Mutational analysis of a nanobody against a DUF6950 domain-containing protein

The target, a DUF6950 domain-containing protein from Alteromonadales: MRKINWATALTRLILDNMDRPFEWGKFDCCLFAADAVQLITGQDYAAPFRGTYTTQLGAARSLKRYGAGTIQATLNAQLGPPHEVGYLSDGDLCLVETDQGDTAAIFQSNAIWTPGPTGLLPIHTPPKAVWRL

The starting binder, a nanobody of 120 residues: QVQLQESGGGSVQAGGSLRLSCVASGSVTPPMVMDWYRQAPGKQRELVAGITGSGRTVYGDFVKGRFTISRDNAKNTVYLQMDSLKPEDTAVYYCAAREYREARRRDTYWGHGTQVTVSS

Folding the sequences together gives this model.
């Protein structure tokens, strides 16, 4: 069940982090998406991972140690199988293939948002998997 | 520390336009995130649009391209151009400003609000 005022809270999360650069273990695709999910649902799928890594290699090790090995497998374990949706809606948790690999992201308004080098990046390509919260 | 003054509200027929302005003064430490919120009677306050110091924008889903937020950093002013107004847009509109700090928690400064009334 979604929290009251989740839509305003999600939009504020995007705005507050719009210019915040990517940083492994502090502000990366998984942690940002998890912050959004926590805002919407009250649950934090990233709780086992917080504070466990500071590098890309550390993130991969944390997925193996505290997750289900990959981002998608971990999301499946935490949220169940992906959903069939006709179109994206605010608050949808998305998994997107990027040049950096599978990337967790959150849909808001007209874009799928994920941390990038100088701030949040809008992704306009279709996601490979979606979880409607 | 920061005072916000809204202007530009009023009454308009459905399909009309209004432009809201919000001037920030006091201990302004640009760039701040500047927002417009609205609250209709008996409803919760909802975020309409926001703009970062770098000029990047986000809109609430209900806006659907009808409103445009912009800012003039030299004047410490944020604007909300509201087009194709509907009776459902009737609300008190509030300007807000938030300091952008490394910590997640940020102080929010609020204006006093300006009434927008859209009659059919």
């Amino acid at each position: 069940m979604r929290k009251i005022n989740w839509a305003t809270a999600l939009t504020r999360l995007i705005l507050d982090n719009m210019d915040r650069p990517f940083e492994w273990g502090k502000f990366d695709c998984c942690l940002f998406a998890a912050d959004a999910v926590q805002l919407i649902t009250g649950q934090d799928y990233a709780a086992p991972f917080r504070g466990t890594y500071t590098t890309q290699l550390g993130a991969a090790r944390s997925l193996k140690r505290y997750g289900a090995g990959t981002i998608q497998a971990t999301l499946n374990a935490q949220l169940g199988p992906p959903h069939e949706v006709g179109y994206l809606s605010d608050g949808d948790l998305c998994l997107v293939e990027t040049d950096q690999g599978d990337t967790a992201a959150i849909f808001q308004s007209n874009a799928i948002w994920t941390p990038g080098p100088t701030g949040l990046l809008p992704i306009h390509t279709p996601p490979k998997a979606v979880w409607r919260l | 520390q920061v005072q916000l003054q809204e202007s530009g509200g009023g009454s308009v027929q459905a399909g009309g336009s209004l432009r809201l302005s919000c001037v920030a003064s006091g201990s302004v430490t640009p760039p701040m995130v500047m927002d417009w919120y609205r609250q209709a009677p008996g409803k919760q306050r909802e975020l309409v649009a926001g703009i970062t110091g770098s000029g990047r924008t986000v809109y609430g889903d209900f806006v659907k391209g009808r409103f445009t937020i912009s800012r003039d950093n030299a004047k410490n002013t944020v604007y909300l151009q509201m087009d194709s107004l509907k009776p459902e847009d009737t609300a008190v509109y509030y300007c807000a400003a938030r300091e952008y700090r490394e910590a997640r928690r940020r102080d929010t400064y609020w204006g006093h609000g300006t009434q927008v009334t859209v009659s059919s």

The site centres on a target helix bearing R12, L15 and D16, and the following loop bearing M18 and D19. Initially, the nanobody's framework lies against the helix, CDR1 touches L15, CDR2 covers M18 and D19, and CDR3 reaches D16. Numbering is sequential along each chain rather than by an antibody scheme.

Each step mutates the best design so far, called the incumbent, and is carried forward only if it improves on it. All structures and binding outcomes are computational estimates, and none has been measured.

The first step changes T to H at position 52, in CDR2, after which the predicted affinity is lower. The threonine rests against target M18 and hydrogen-bonds to D19. The histidine variant cannot be placed reliably, so a poor fit of the larger ring is only a conjecture.

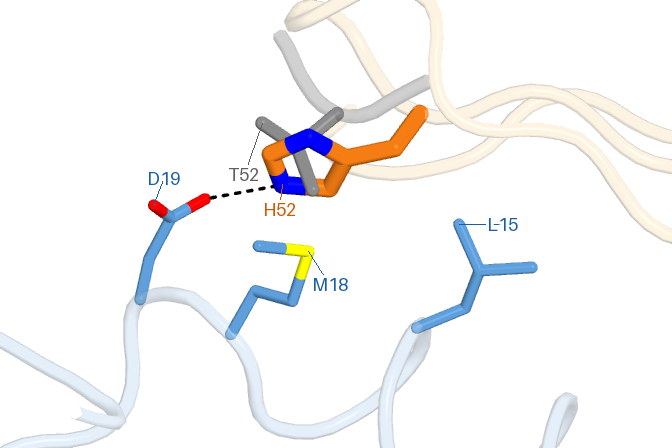
T to H at position 52, with the old side chain gray, the new one orange, and target L15, M18 and D19 blue. Throughout, dashed lines are the polar contacts of just the one model drawn; only those that persist from model to model count as bonds in the text.

With two CDR3 mutations, A to P at position 103 and R to F at position 106, predicted binding goes up, and this design becomes the incumbent. Position 103 has no stable contact either way, but F106 lies against target D16, which the arginine only grazed. The pose also shifts: binder D35 gains a salt bridge to target R12, and the backbones of G53 and S54 bond to target D19, while binder L47 leaves target T8 and T11. The benefit may come from the new packing or the shift, and neither mutation can be credited alone.

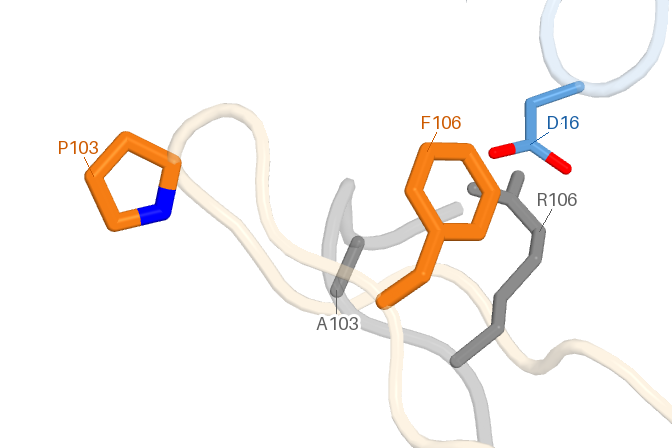
A to P at position 103 and R to F at position 106, with target D16.

Computationally, the binder carrying G to N at position 53 compares very unfavorably with the incumbent. The glycine's backbone hydrogen bond to target D19 disappears, and the asparagine scarcely reaches that residue. This CDR2 turn may need glycine's flexibility to approach the carboxylate.

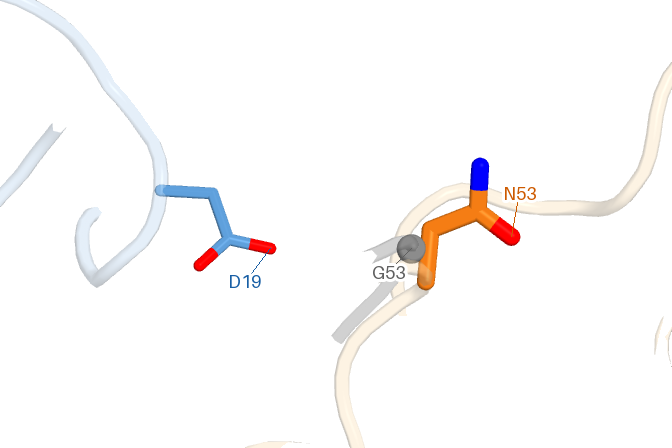
G to N at position 53, with target D19.

Changing V to L at position 58, in CDR2, amounts to a predicted upgrade and is retained. In the incumbent the valine meets only target L15, whereas leucine spans I14, L15 and M18. The longer side chain plausibly buries more of this hydrophobic patch, although binder D61 also comes near the like-charged target D90.

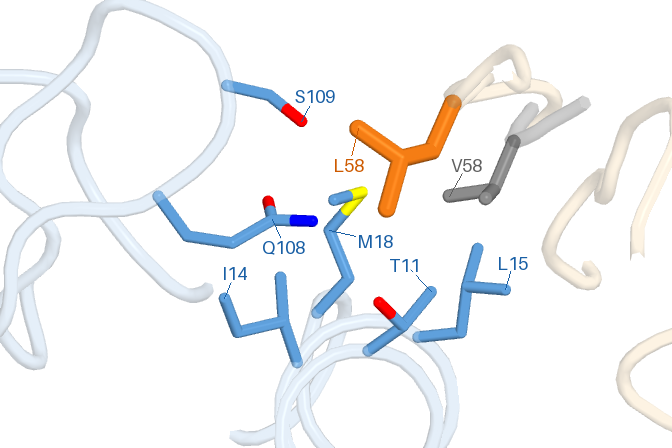
V to L at position 58, with target residues including I14, L15 and M18.

Pairing Y to R at position 100 with R to D at position 105 seems to help modelled binding, and both CDR3 mutations enter the incumbent. The tyrosine has no persistent contact by this stage, whereas the arginine hydrogen-bonds to target N17 and the backbone of D16. These bonds apparently outweigh its proximity to the positive target R20. Position 105 has no steady partner before or after.

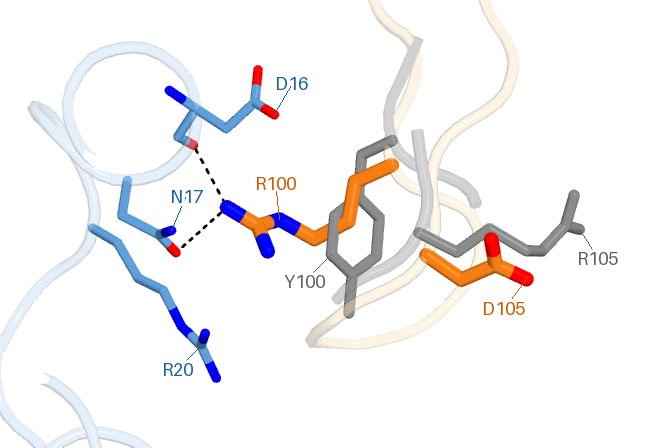
Y to R at position 100 and R to D at position 105, with target D16, N17 and R20.

After P to I at position 31, in CDR1, and R to L at position 101, in CDR3, the computed affinity is lower. Neither position holds the target in either form. Binder L47 gains contacts, but the salt bridge from binder D35 to target R12 and the packing of T52 against target D19 are lost, suggesting an indirect effect on loop shape.

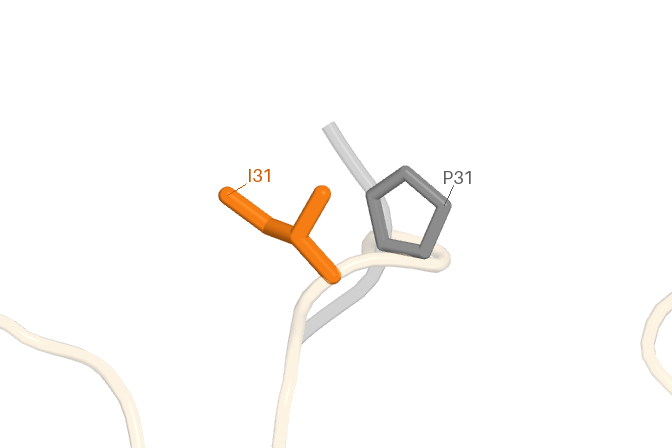
P to I at position 31, with no target residue near enough to draw.

With R to E at position 104 and F to R at position 106, predicted binding goes down. Binder R104 forms a salt bridge with the target's D35 and a hydrogen bond with its Q38, and glutamate keeps neither. Restoring arginine at 106 also removes the packing against target D16. Either loss could be responsible.

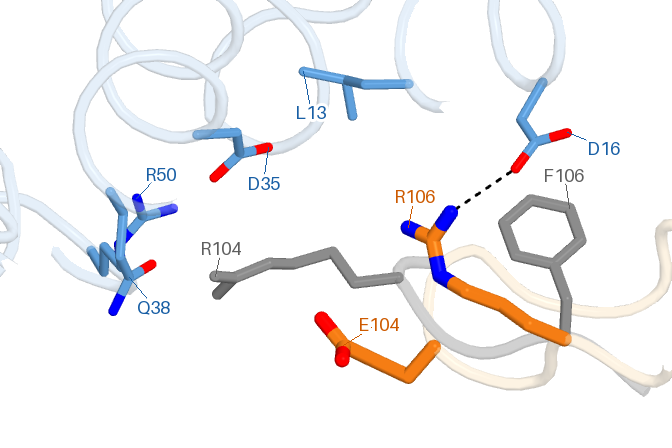
R to E at position 104 and F to R at position 106, with target residues including D16, D35 and Q38.

In the calculations, the binder carrying S to P at position 54 and F to Y at position 106 fares far worse than the incumbent. Tyrosine preserves the contact with target D16, but proline, lacking both a hydroxyl and an amide hydrogen, merely rests against D19 where serine hydrogen-bonded. The salt bridge to target R12 also goes. Proline is the likelier cause, though this step does not isolate it.

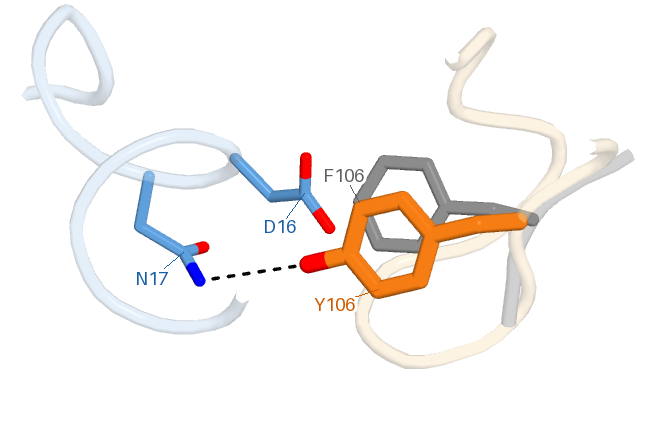
F to Y at position 106, with target D16 and N17.

The mutation of E to A at position 102 can be regarded as neutral for predicted binding, so the incumbent stands. Neither residue engages the target steadily, and the charge at this CDR3 position appears dispensable.

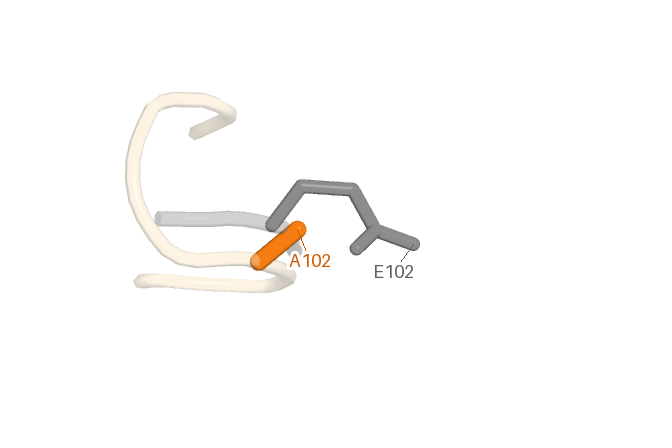
E to A at position 102, with no target residue near enough to draw.

Changing E to V at position 99 seems not to matter for modelled binding. Although its CDR3 neighbours R98 and R100 both reach the target, this position makes no lasting contact as either glutamate or valine.

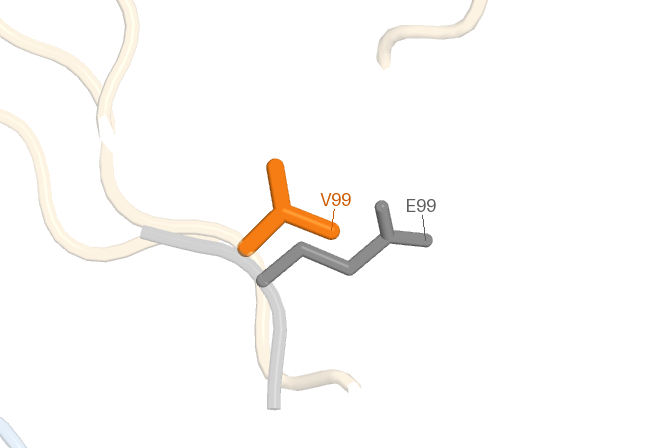
E to V at position 99, with no target residue near enough to draw.

After G to R at position 50 and S to R at position 54, both in CDR2, the expected affinity is much lower. In the incumbent, G50 just brushes target L15 and S54 bonds to D19. No dependable pose emerges for the variant, so crowding by the long side chains remains an inference.

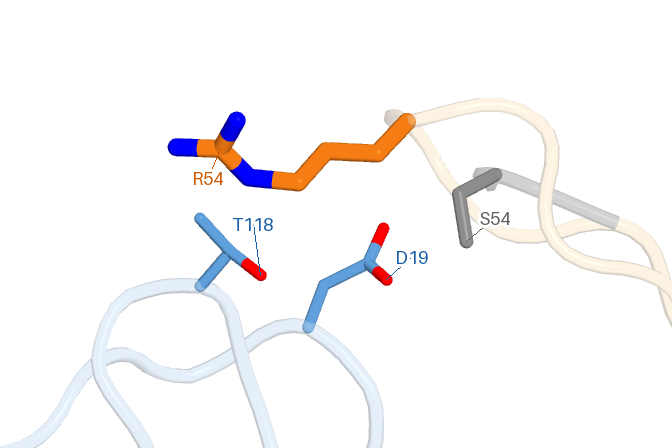
S to R at position 54, with target D19 and T118.

Relative to the incumbent, G to Y at position 50 alone probably binds far worse, according to the prediction. The pose is again uncertain, but the loss now belongs to one mutation. The glycine may serve mainly to leave room for the target helix around L15.

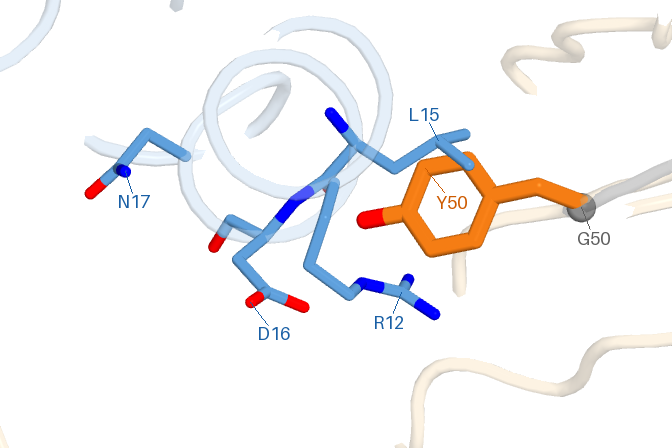
G to Y at position 50, laid onto the earlier design's pose, with target R12, L15, D16 and N17.

After L to I at position 58 and R to K at position 98, the predicted affinity is much lower. The lysine, in CDR3, keeps the salt bridge to target D16 and the packing against R12. Isoleucine touches target T11 and L15 but gives up I14 and M18. Its branching nearer the backbone may suit the patch poorly, although a cost from the lysine cannot be excluded.

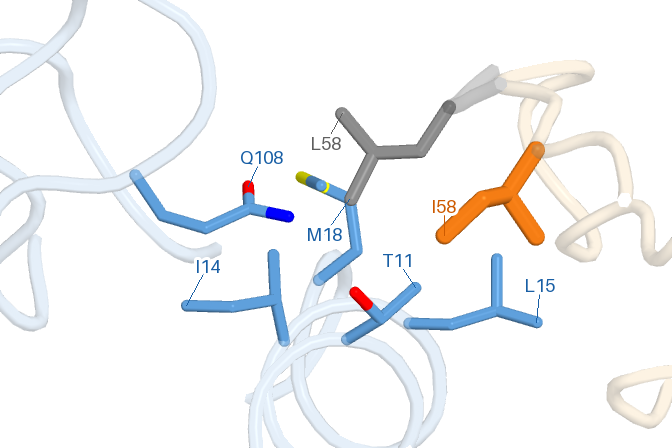
L to I at position 58, with target T11, I14, L15, M18 and Q108.

With G to D at position 50 and S to D at position 54, computed binding falls sharply. Binder D50 lies against target L15, plausibly burying a charge on a nonpolar surface, while D54 abandons target D19, perhaps through repulsion, and only skims T118. Binder D35 and Y37 also lose their bonds to target R12, and T52 its hydrogen bond to D19.

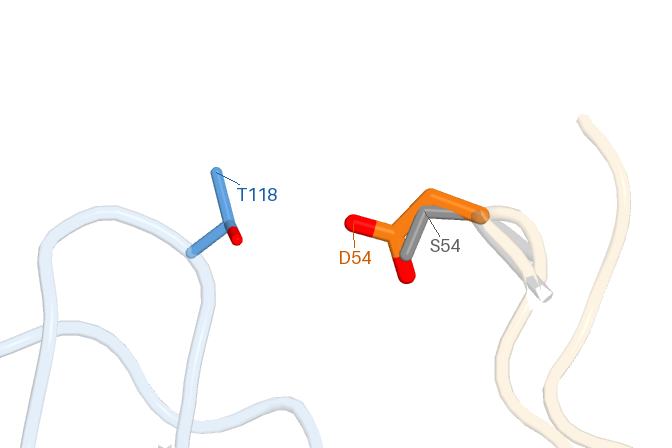
S to D at position 54, with the old binder laid onto the new pose and target T118 drawn.

Computationally, the binder carrying T to Q at position 52 compares unfavorably with the incumbent. Glutamine still lies against target M18 and D19, but trades the hydrogen bond to D19 for bonds to the backbone of L15 and D16. Together with the histidine result, this suggests that the position suits a compact residue able to bond to D19.

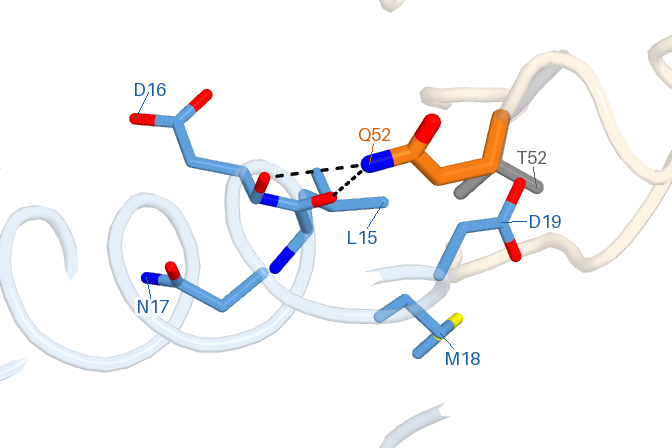
T to Q at position 52, with target L15 through D19.

Reverting R to Y at position 100 is a predicted downgrade. The hydrogen bonds to target D16 and N17 vanish, and tyrosine finds no stable replacement. Because binder D105 stays in place, this step isolates a contribution from the arginine.

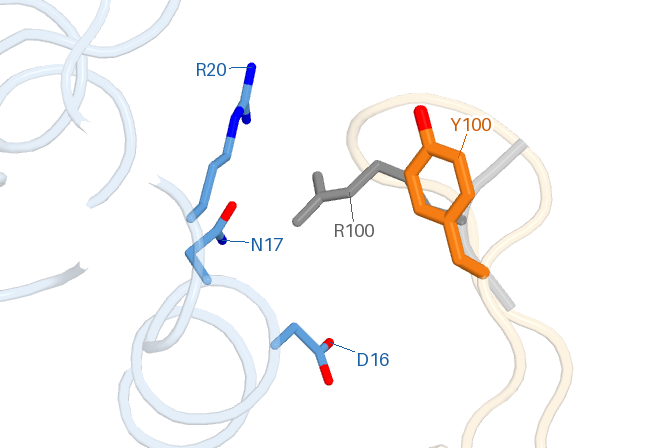
R to Y at position 100, with target D16, N17 and R20.

Combining D to E at position 35, in CDR1, with R to S at position 56, in CDR2, seems to hurt modelled binding greatly. The longer acid loses the salt bridge to target R12 and sits near the negative D16. Serine still touches target M18 but lacks arginine's hydrogen bonds to the backbone of M18 and L120. Side-chain reach may matter at both positions, though their effects cannot be separated.

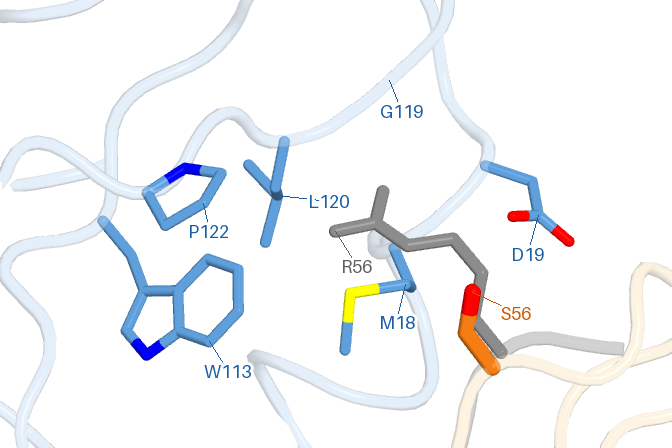
R to S at position 56, with target residues including M18, D19 and L120.

Relative to the incumbent, S to N at position 54 is predicted to bind about the same, and serine is kept. Asparagine preserves both backbone and side-chain hydrogen bonding to target D19 and adds some packing, which probably explains why it is tolerated.

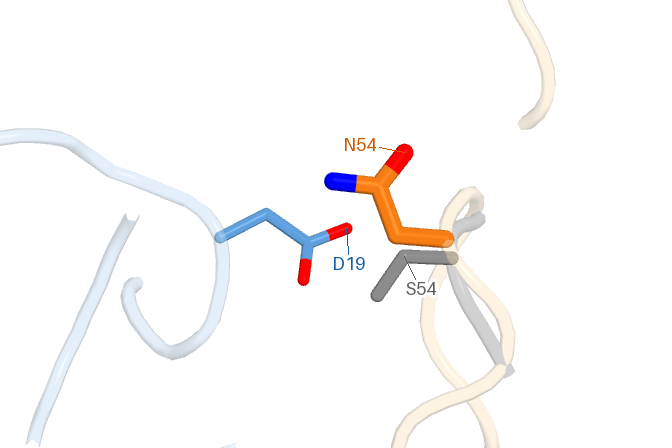
S to N at position 54, with target D19.

The best design overall carries L58, R100, P103, D105 and F106. Its interface is modelled with confidence, and it is predicted to bind far better than the starting nanobody.

Its sequence is: QVQLQESGGGSVQAGGSLRLSCVASGSVTPPMVMDWYRQAPGKQRELVAGITGSGRTLYGDFVKGRFTISRDNAKNTVYLQMDSLKPEDTAVYYCAARERREPRDFDTYWGHGTQVTVSS

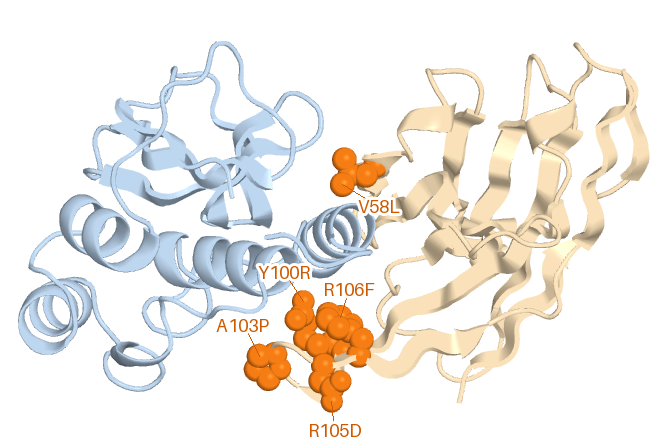
The final complex, with the target pale blue, the binder pale orange, and side chains that differ from the start as orange spheres.

The predictions favor a binder whose CDR2 fits closely around target L15, M18 and D19. This means glycine at positions 50 and 53, threonine at 52, a small neutral hydrogen-bond donor such as serine or asparagine at 54, and leucine at 58 to cover the hydrophobic patch. Arginine is favored at 100, where it bonds to target D16 and N17. On the weaker evidence of paired mutations, the predictions also favor aspartate at 35 facing target R12, arginine at 56 for the target backbone, arginines at 98 and 104 for target D16 and D35, and phenylalanine at 106. Positions 99 and 102 tolerate the substitutions tried. The changes to avoid, by these predictions, are added bulk at 50, 52 or 53 and, less certainly, charge at 50, proline or charge at 54, and even conservative substitutions that break the salt bridge to target R12 or uncover I14 and M18.